User: A phenylalanine sits among leucines and valines in the last helix of my target, a glycosyl transferase family 28 C-terminal domain-containing protein from Rhodobacterales. What does this surface want from a minibinder?

Target: MIFATVGTQLPFDRLTRALAGLAPELGEKIVAQVGAFGADQDGLDCRRQLTPAEFEELFTAARVVVAHAGIGTMLSARRWGKPLVVVPRRYALGEHRNDHQVATARQIAEIPGLYVAWKTDELGPLLRHHNLIPASETETPSRAVLVARLRAFVEE

Starting binder, 87 residues: NPLSSGRSTLNIVEFAAQIVDVLDELMRILERRIRREERRIRRSRSGRRRRRHKRRKRMYKRKYRILKRLRRYYVWILNQNGVHYNQ

Modelled complex:
Amino acid sequence: MIFATVGTQLPFDRLTRALAGLAPELGEKIVAQVGAFGADQDGLDCRRQLTPAEFEELFTAARVVVAHAGIGTMLSARRWGKPLVVVPRRYALGEHRNDHQVATARQIAEIPGLYVAWKTDELGPLLRHHNLIPASETETPSRAVLVARLRAFVEE
Amino acid sequence: NPLSSGRSTLNIVEFAAQIVDVLDELMRILERRIRREERRIRRSRSGRRRRRHKRRKRMYKRKYRILKRLRRYYVWILNQNGVHYNQ
Repeated sequence: MIFATVGTQLPFDRLTRALAGLAPELGEKIVAQVGAFGADQDGLDCRRQLTPAEFEELFTAARVVVAHAGIGTMLSARRWGKPLVVVPRRYALGEHRNDHQVATARQIAEIPGLYVAWKTDELGPLLRHHNLIPASETETPSRAVLVARLRAFVEE
Repeated sequence: NPLSSGRSTLNIVEFAAQIVDVLDELMRILERRIRREERRIRRSRSGRRRRRHKRRKRMYKRKYRILKRLRRYYVWILNQNGVHYNQ
């Protein structure tokens, strides 16, 4: 199963439309979180809202996850050990206020288990591979202490 | 030592991304405070009150710039983490 997510707020119909076009060729179920304002796409199992448990279940059941180039999805892929293919939103296409996701995609392109489709026609070749390297994680420093210091700094 | 207290098993990428999210939240708070001081400056009839609001605006702007530099550092960590162990 392929799980696709565009996040919860901004639509990404260019991505979900491309996946709908690939679904017959791939012969694999695609569940897509299209967000509150995304279009339904024939050939996808479209979801608008997912509980945290449903999101985790779909993410962890997936063979590969397809998403916008957001940091949160990258972290979920690393946490749950999933291959992640991202498509960055484009300012010129009215998909985002800027090209921040293009910059994010460039930064992650060399990370094992994270893959970038710069154009939607690159999705097919990536999704046909059943041996993509899963993402992984490592131990991190104390988050809670740093966050408390940042909040205190703002309130001084 | 803040690194030795409340230690997490989160990887460095997850840590950096969570810090960026917190920085974005705090920067939005500072943006709202800056705009509030701008309104108070425009509405002030007293030079003393106007100068007080200008000082507060400058303070919030300075904090914003510090958080923005720190945000660039954690974004840089995100960029380097997947490459640095292959070099």

Reply: Each round tests mutations against the template, the best design so far. All structures and binding changes here are computed predictions, not measurements.

User: What do I19→V and R33→Q, both in the binder's first helix, do?

Reply: They reduce predicted binding. One shortens a hydrophobic side chain and the other removes a positive charge, but neither the start nor the variant docks reliably, so contacts cannot explain the loss.

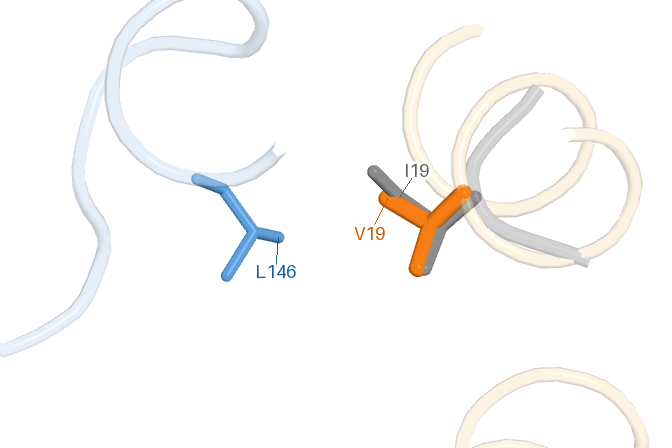
I19→V near target L146, with the old binder overlaid on the new pose, the old side chain gray, the new one orange and target residues blue. Dashes in these pictures mark polar contacts in a single prediction; only those that persist from model to model count as bonds in the text.

User: And L26→Q in the first helix, with I66→A in the second?

Reply: Predicted binding is reduced again. Both mutations remove hydrophobic surface, though there is still no dependable pose to interpret.

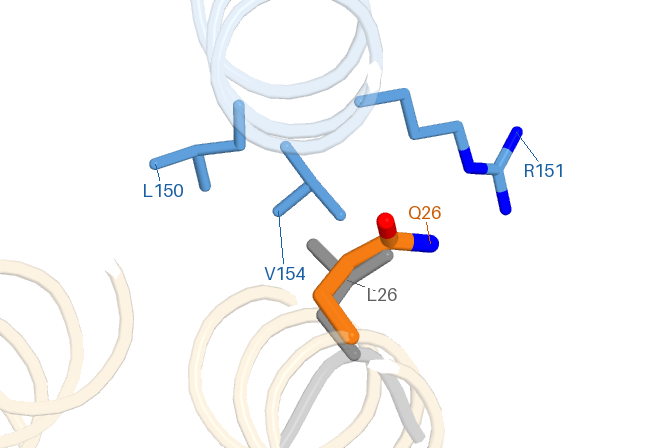
L26→Q near target L150, R151 and V154, with the old binder overlaid on the new pose.

User: What about E14→K and L67→V, one in each helix?

Reply: Predicted binding is essentially unchanged. Reversing a charge and trimming a leucine leave the binder's placement uncertain, and the start remains the template.

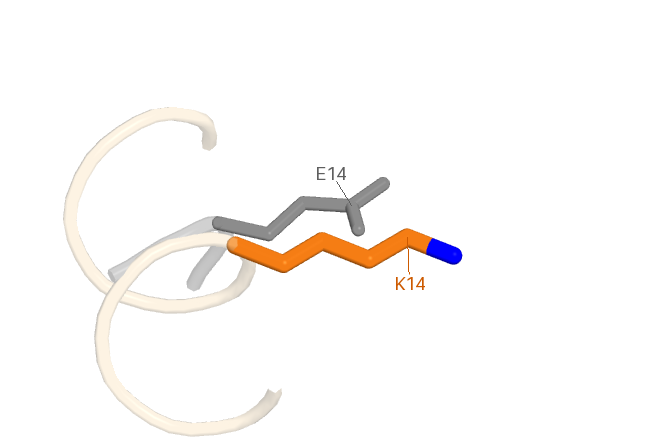
E14→K, with the old binder overlaid on the new pose and no target residue close enough to draw.

User: How do N11→E and E14→Q fare in the first helix?

Reply: Predicted binding is greatly improved, and this becomes the template. The binder now takes a definite position. Its Q14 rests against target L75, R78 and E137, hydrogen bonding to R78 and the backbone of T138, while its E11 only grazes R78. A neutral amide may suit a spot between opposite charges, and E11 may be drawn to the arginine, but this round cannot separate their effects.

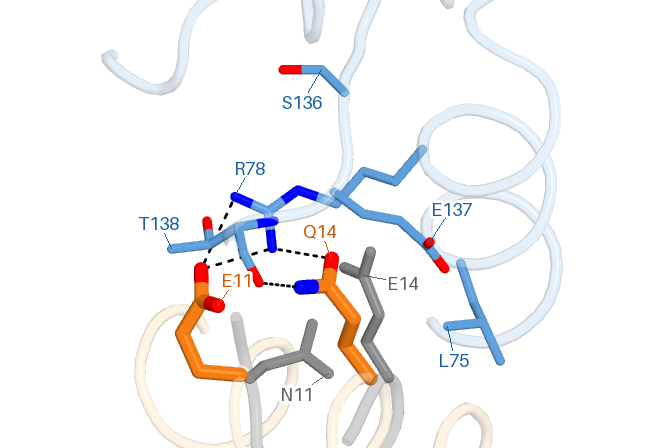
E14→Q and N11→E with target L75, R78, E137 and T138, the old binder overlaid on the new pose.

User: From that template, what follows L23→Y in the first helix and N81→E in the second?

Reply: Predicted binding is sharply reduced. Binder L23 lies against target L150, and binder N81 brushes target I71, whereas the variant has no reliable placement. Tyrosine may crowd the leucine contact, or the new charge may be unwelcome beside an isoleucine.

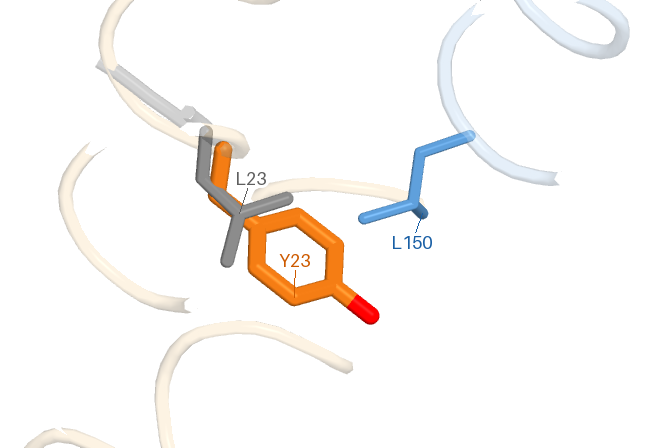
L23→Y beside target L150, with the variant overlaid on the earlier pose.

User: What about Q18→H and E25→D, along the first helix?

Reply: This pair greatly reduces predicted binding. Histidine still touches target R143 but lacks glutamine's hydrogen bond to it. Aspartate, one carbon shorter than glutamate, loses the salt bridge to target R151. The binder also shifts, separating its L10 from target R78 and its Q14 from target E137 and T138. These polar contacts seem to depend on reach and geometry.

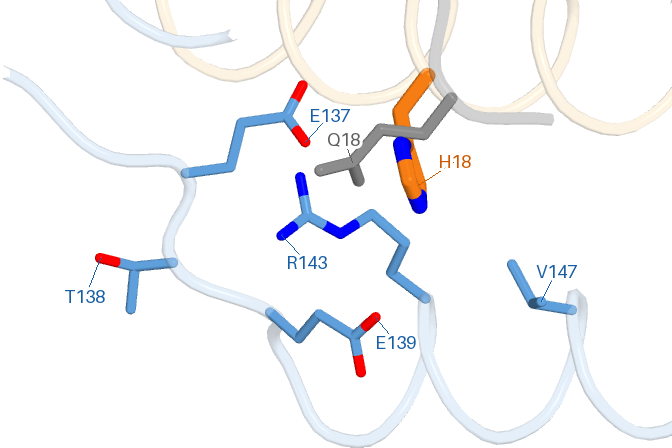
Q18→H with target E137, T138, E139, R143 and V147.

User: And L26→Q, this time with M59→K in the second helix?

Reply: Predicted binding is reduced. Binder L26 nestles against target L150, R151 and V154, and glutamine keeps only the latter two. Binder position 59 skims target E156 either way, so the lost hydrophobic contact is the likelier cause.

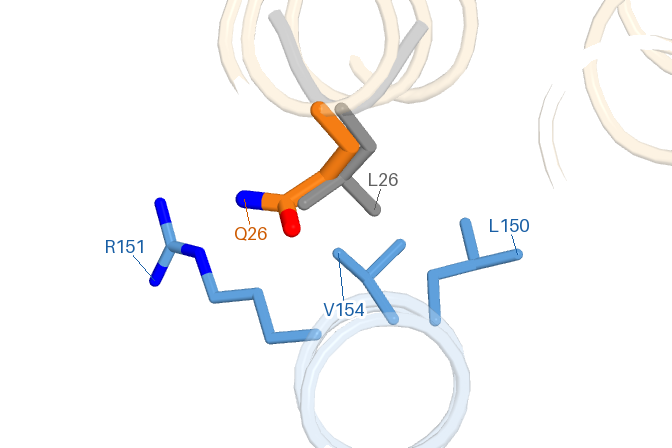
L26→Q beside target L150, R151 and V154.

User: How about R7→Q in the opening loop and V22→W in the first helix?

Reply: Here predicted binding is strongly reduced. Binder V22 sits on target V147. Tryptophan adds a hydrogen bond to that residue's backbone and spreads onto L150 and R151, but binder E25 loses its salt bridge to R151. Binder position 7 also trades packing against target I111 for a faint touch on S142. The large ring may disrupt more than it contributes.

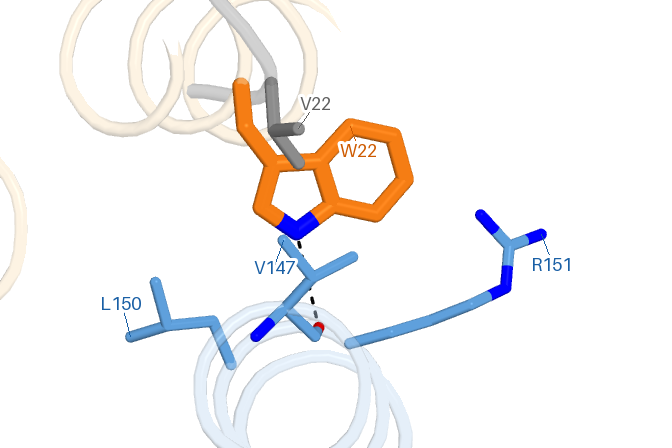
V22→W with target V147, L150 and R151.

User: What happens with the neighbors Q14→Y and F15→E?

Reply: They reduce predicted binding. Tyrosine lies against target M74, L75 and R78 without glutamine's hydrogen bonds. Binder F15 covers target S142, R143 and L146, and glutamate exchanges that for a hydrogen bond to T140. Binder L10 also leaves target R78. Either the lost polar bonds or the lost packing could be responsible.

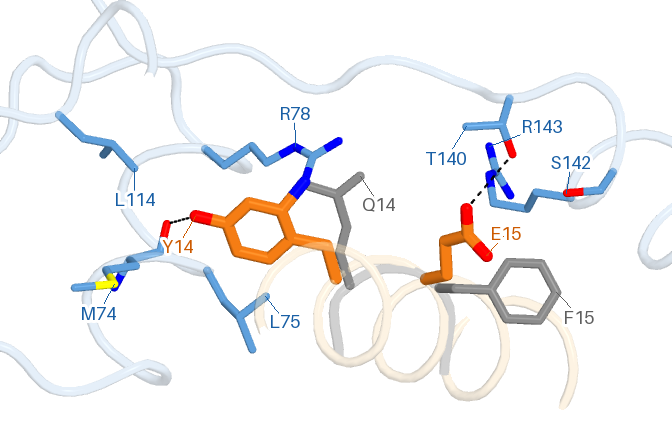
Q14→Y and F15→E with target M74, L75, R78, T140, S142 and R143.

User: And G6→A in the opening loop, with Q14→E?

Reply: Predicted binding is about unchanged, so the template stays. Alanine keeps the backbone hydrogen bond to target Q107 and adds packing on T104 and Q107. Glutamate retains the bond to target T138's backbone and forms a salt bridge with R78, but sits near the negative E137, so attraction and repulsion may cancel. Since this restores the starting residue, E14→Q alone may not explain the earlier gain.

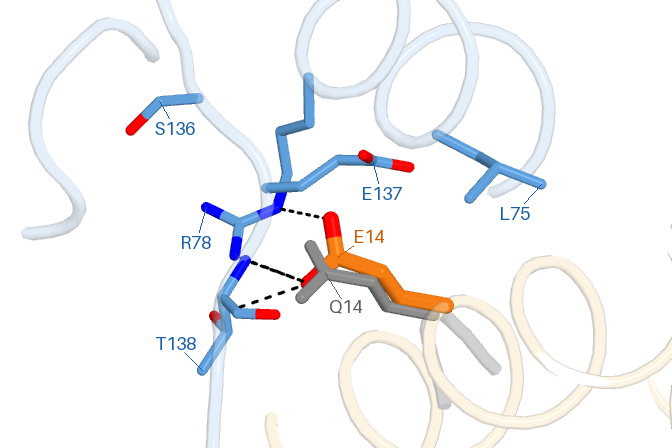
Q14→E among target L75, R78, S136, E137 and T138.

User: What do R7→S and L26→H give?

Reply: Reduced predicted binding. Serine loses arginine's contact with target I111. Histidine, like glutamine at this position, touches target R151 and V154 but misses L150, and binder E25's salt bridge disappears. That fits a preference for leucine, though the loop mutation may contribute.

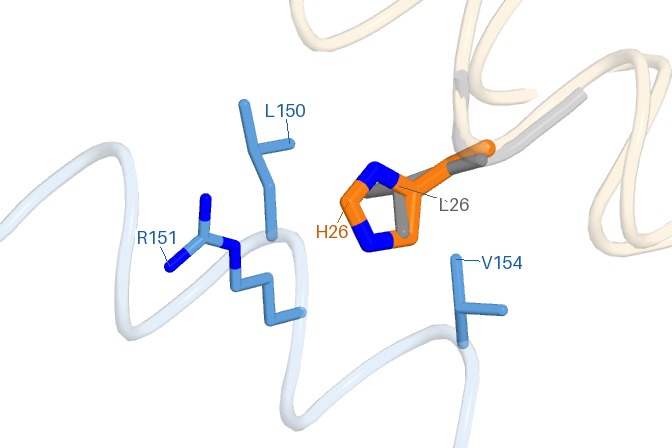
L26→H beside target L150, R151 and V154.

User: And E11→L with L26→R?

Reply: Predicted binding is greatly reduced, and the binder no longer settles into a clear position. Arginine puts a positive charge where leucine meets target L150, R151 and V154, while E11→L removes a negative charge near target R78. Both could make the electrostatics less favorable.

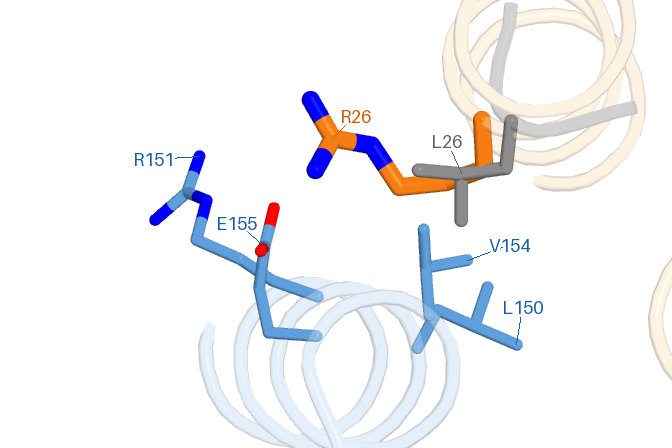
L26→R with target L150, R151, V154 and E155.

User: What about S5→A and V83→R, in the loops at either end?

Reply: Predicted binding is reduced. Binder S5 only brushes target Q107, whereas binder V83 rests on target I71 and L75. Neither replacement holds a steady contact. Binder V13 also loses target L75, and binder Q14 loses E137 and T138. Arginine probably suits this hydrophobic patch poorly.

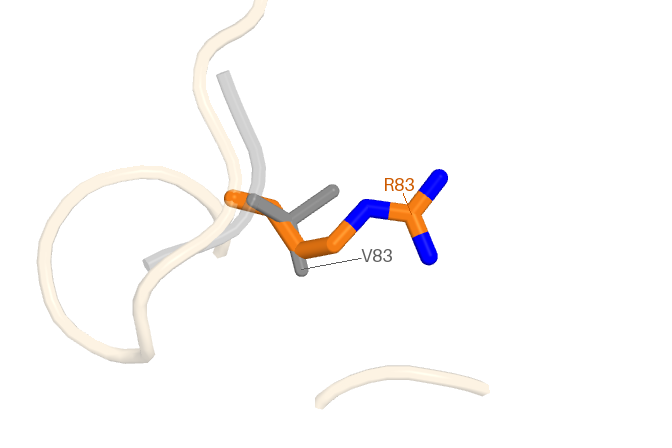
V83→R, with the old binder overlaid on the new pose and no target residue near enough to show.

User: How do F15→W and I66→F fare?

Reply: They sharply reduce predicted binding. In the template, binder F15 meets target S142, R143 and L146, and binder I66 meets F153, the phenylalanine you mention. The variant cannot be placed with confidence. Both replacements are larger hydrophobic residues, suggesting limited room at one or both positions.

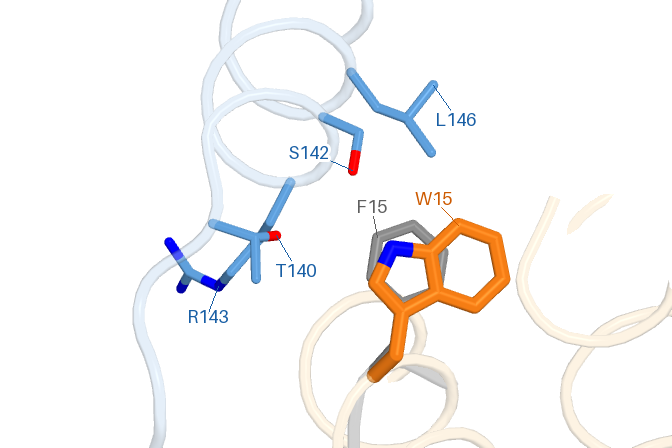
F15→W near target T140, S142, R143 and L146, with the variant overlaid on the earlier pose.

User: And K63→M with L67→W, in the second helix?

Reply: Predicted binding is again heavily reduced, with no trustworthy pose. Binder K63 hydrogen bonds to the backbone of target F153, V154 and E156, apparently capping the helix end, which methionine's side chain cannot do. Binder L67 leans on target F153, where tryptophan may be too bulky.

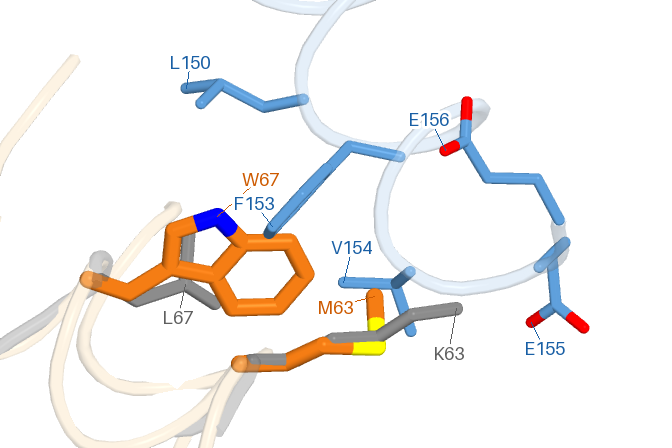
K63→M and L67→W near target F153, V154 and E156, with the variant overlaid on the earlier pose.

User: What about V13→A and A17→L, a turn apart in the first helix?

Reply: Predicted binding is greatly improved, making this the new template. Binder V13 presses against target I71 and L75, which alanine only grazes. Binder A17 has no stable contact, but leucine reaches target L75. Moving hydrophobic bulk one turn along may seat the helix better, though neither mutation is tested alone.

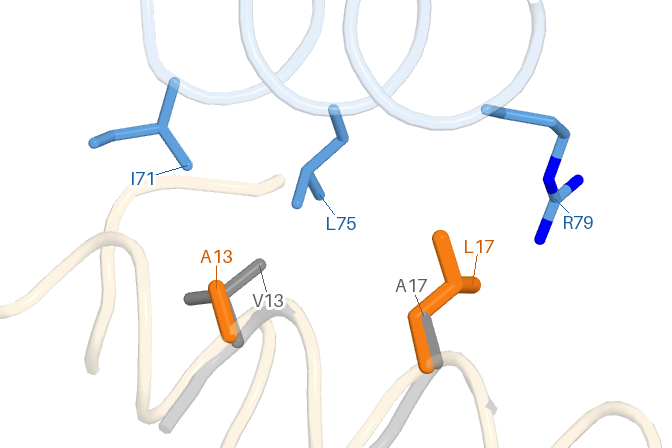
V13→A and A17→L with target I71, L75 and R79.

User: Which design is best overall?

Reply: That one, which carries N11→E, V13→A, E14→Q and A17→L. Its predicted binding is greatly improved over the start, and its interface is modelled with confidence.

Final binder: NPLSSGRSTLEIAQFALQIVDVLDELMRILERRIRREERRIRRSRSGRRRRRHKRRKRMYKRKYRILKRLRRYYVWILNQNGVHYNQ

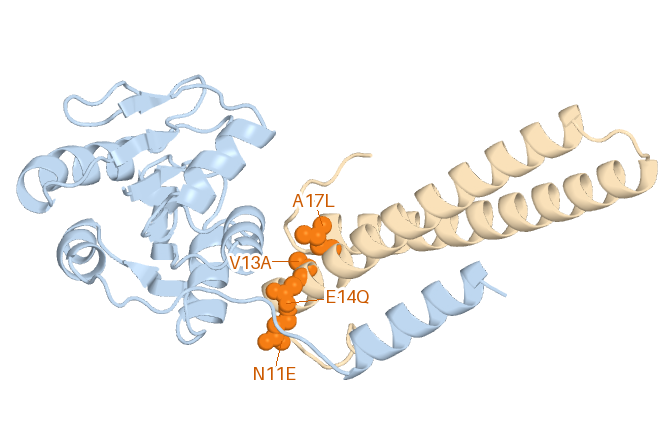
The whole final complex, with the target pale blue, the binder pale orange and side chains that differ from the start as orange spheres.

User: So what does this target want?

Reply: The predictions favor covering two hydrophobic patches with closely fitting side chains. Binder L10, L17 and V83 cover the area around target I71 and L75, with a small alanine at binder position 13. Along the target's last helix, from L146 to V154, lie binder F15, I19, V22, L23, L26 and L30, while binder I66 and L67 meet target F153.

The favored design borders these with polar partners. Binder Q14 hydrogen bonds to target R78 and T138, and glutamate appears tolerable in its place. Binder Q18 bonds to target R143, and binder K63 to the target's terminal backbone. Binder D21, E25 and R33 form salt bridges with target R79, R151 and E155, respectively, and the acidic E11 is retained.

Because mutations come in pairs, individual preferences remain inferences. Still, the predictions disfavor larger rings at binder positions 15, 22, 23, 66 and 67, polar or charged replacements at 15, 26 and 83, and swaps that give up the hydrogen bonds or salt bridge at 14, 18, 25 and 63.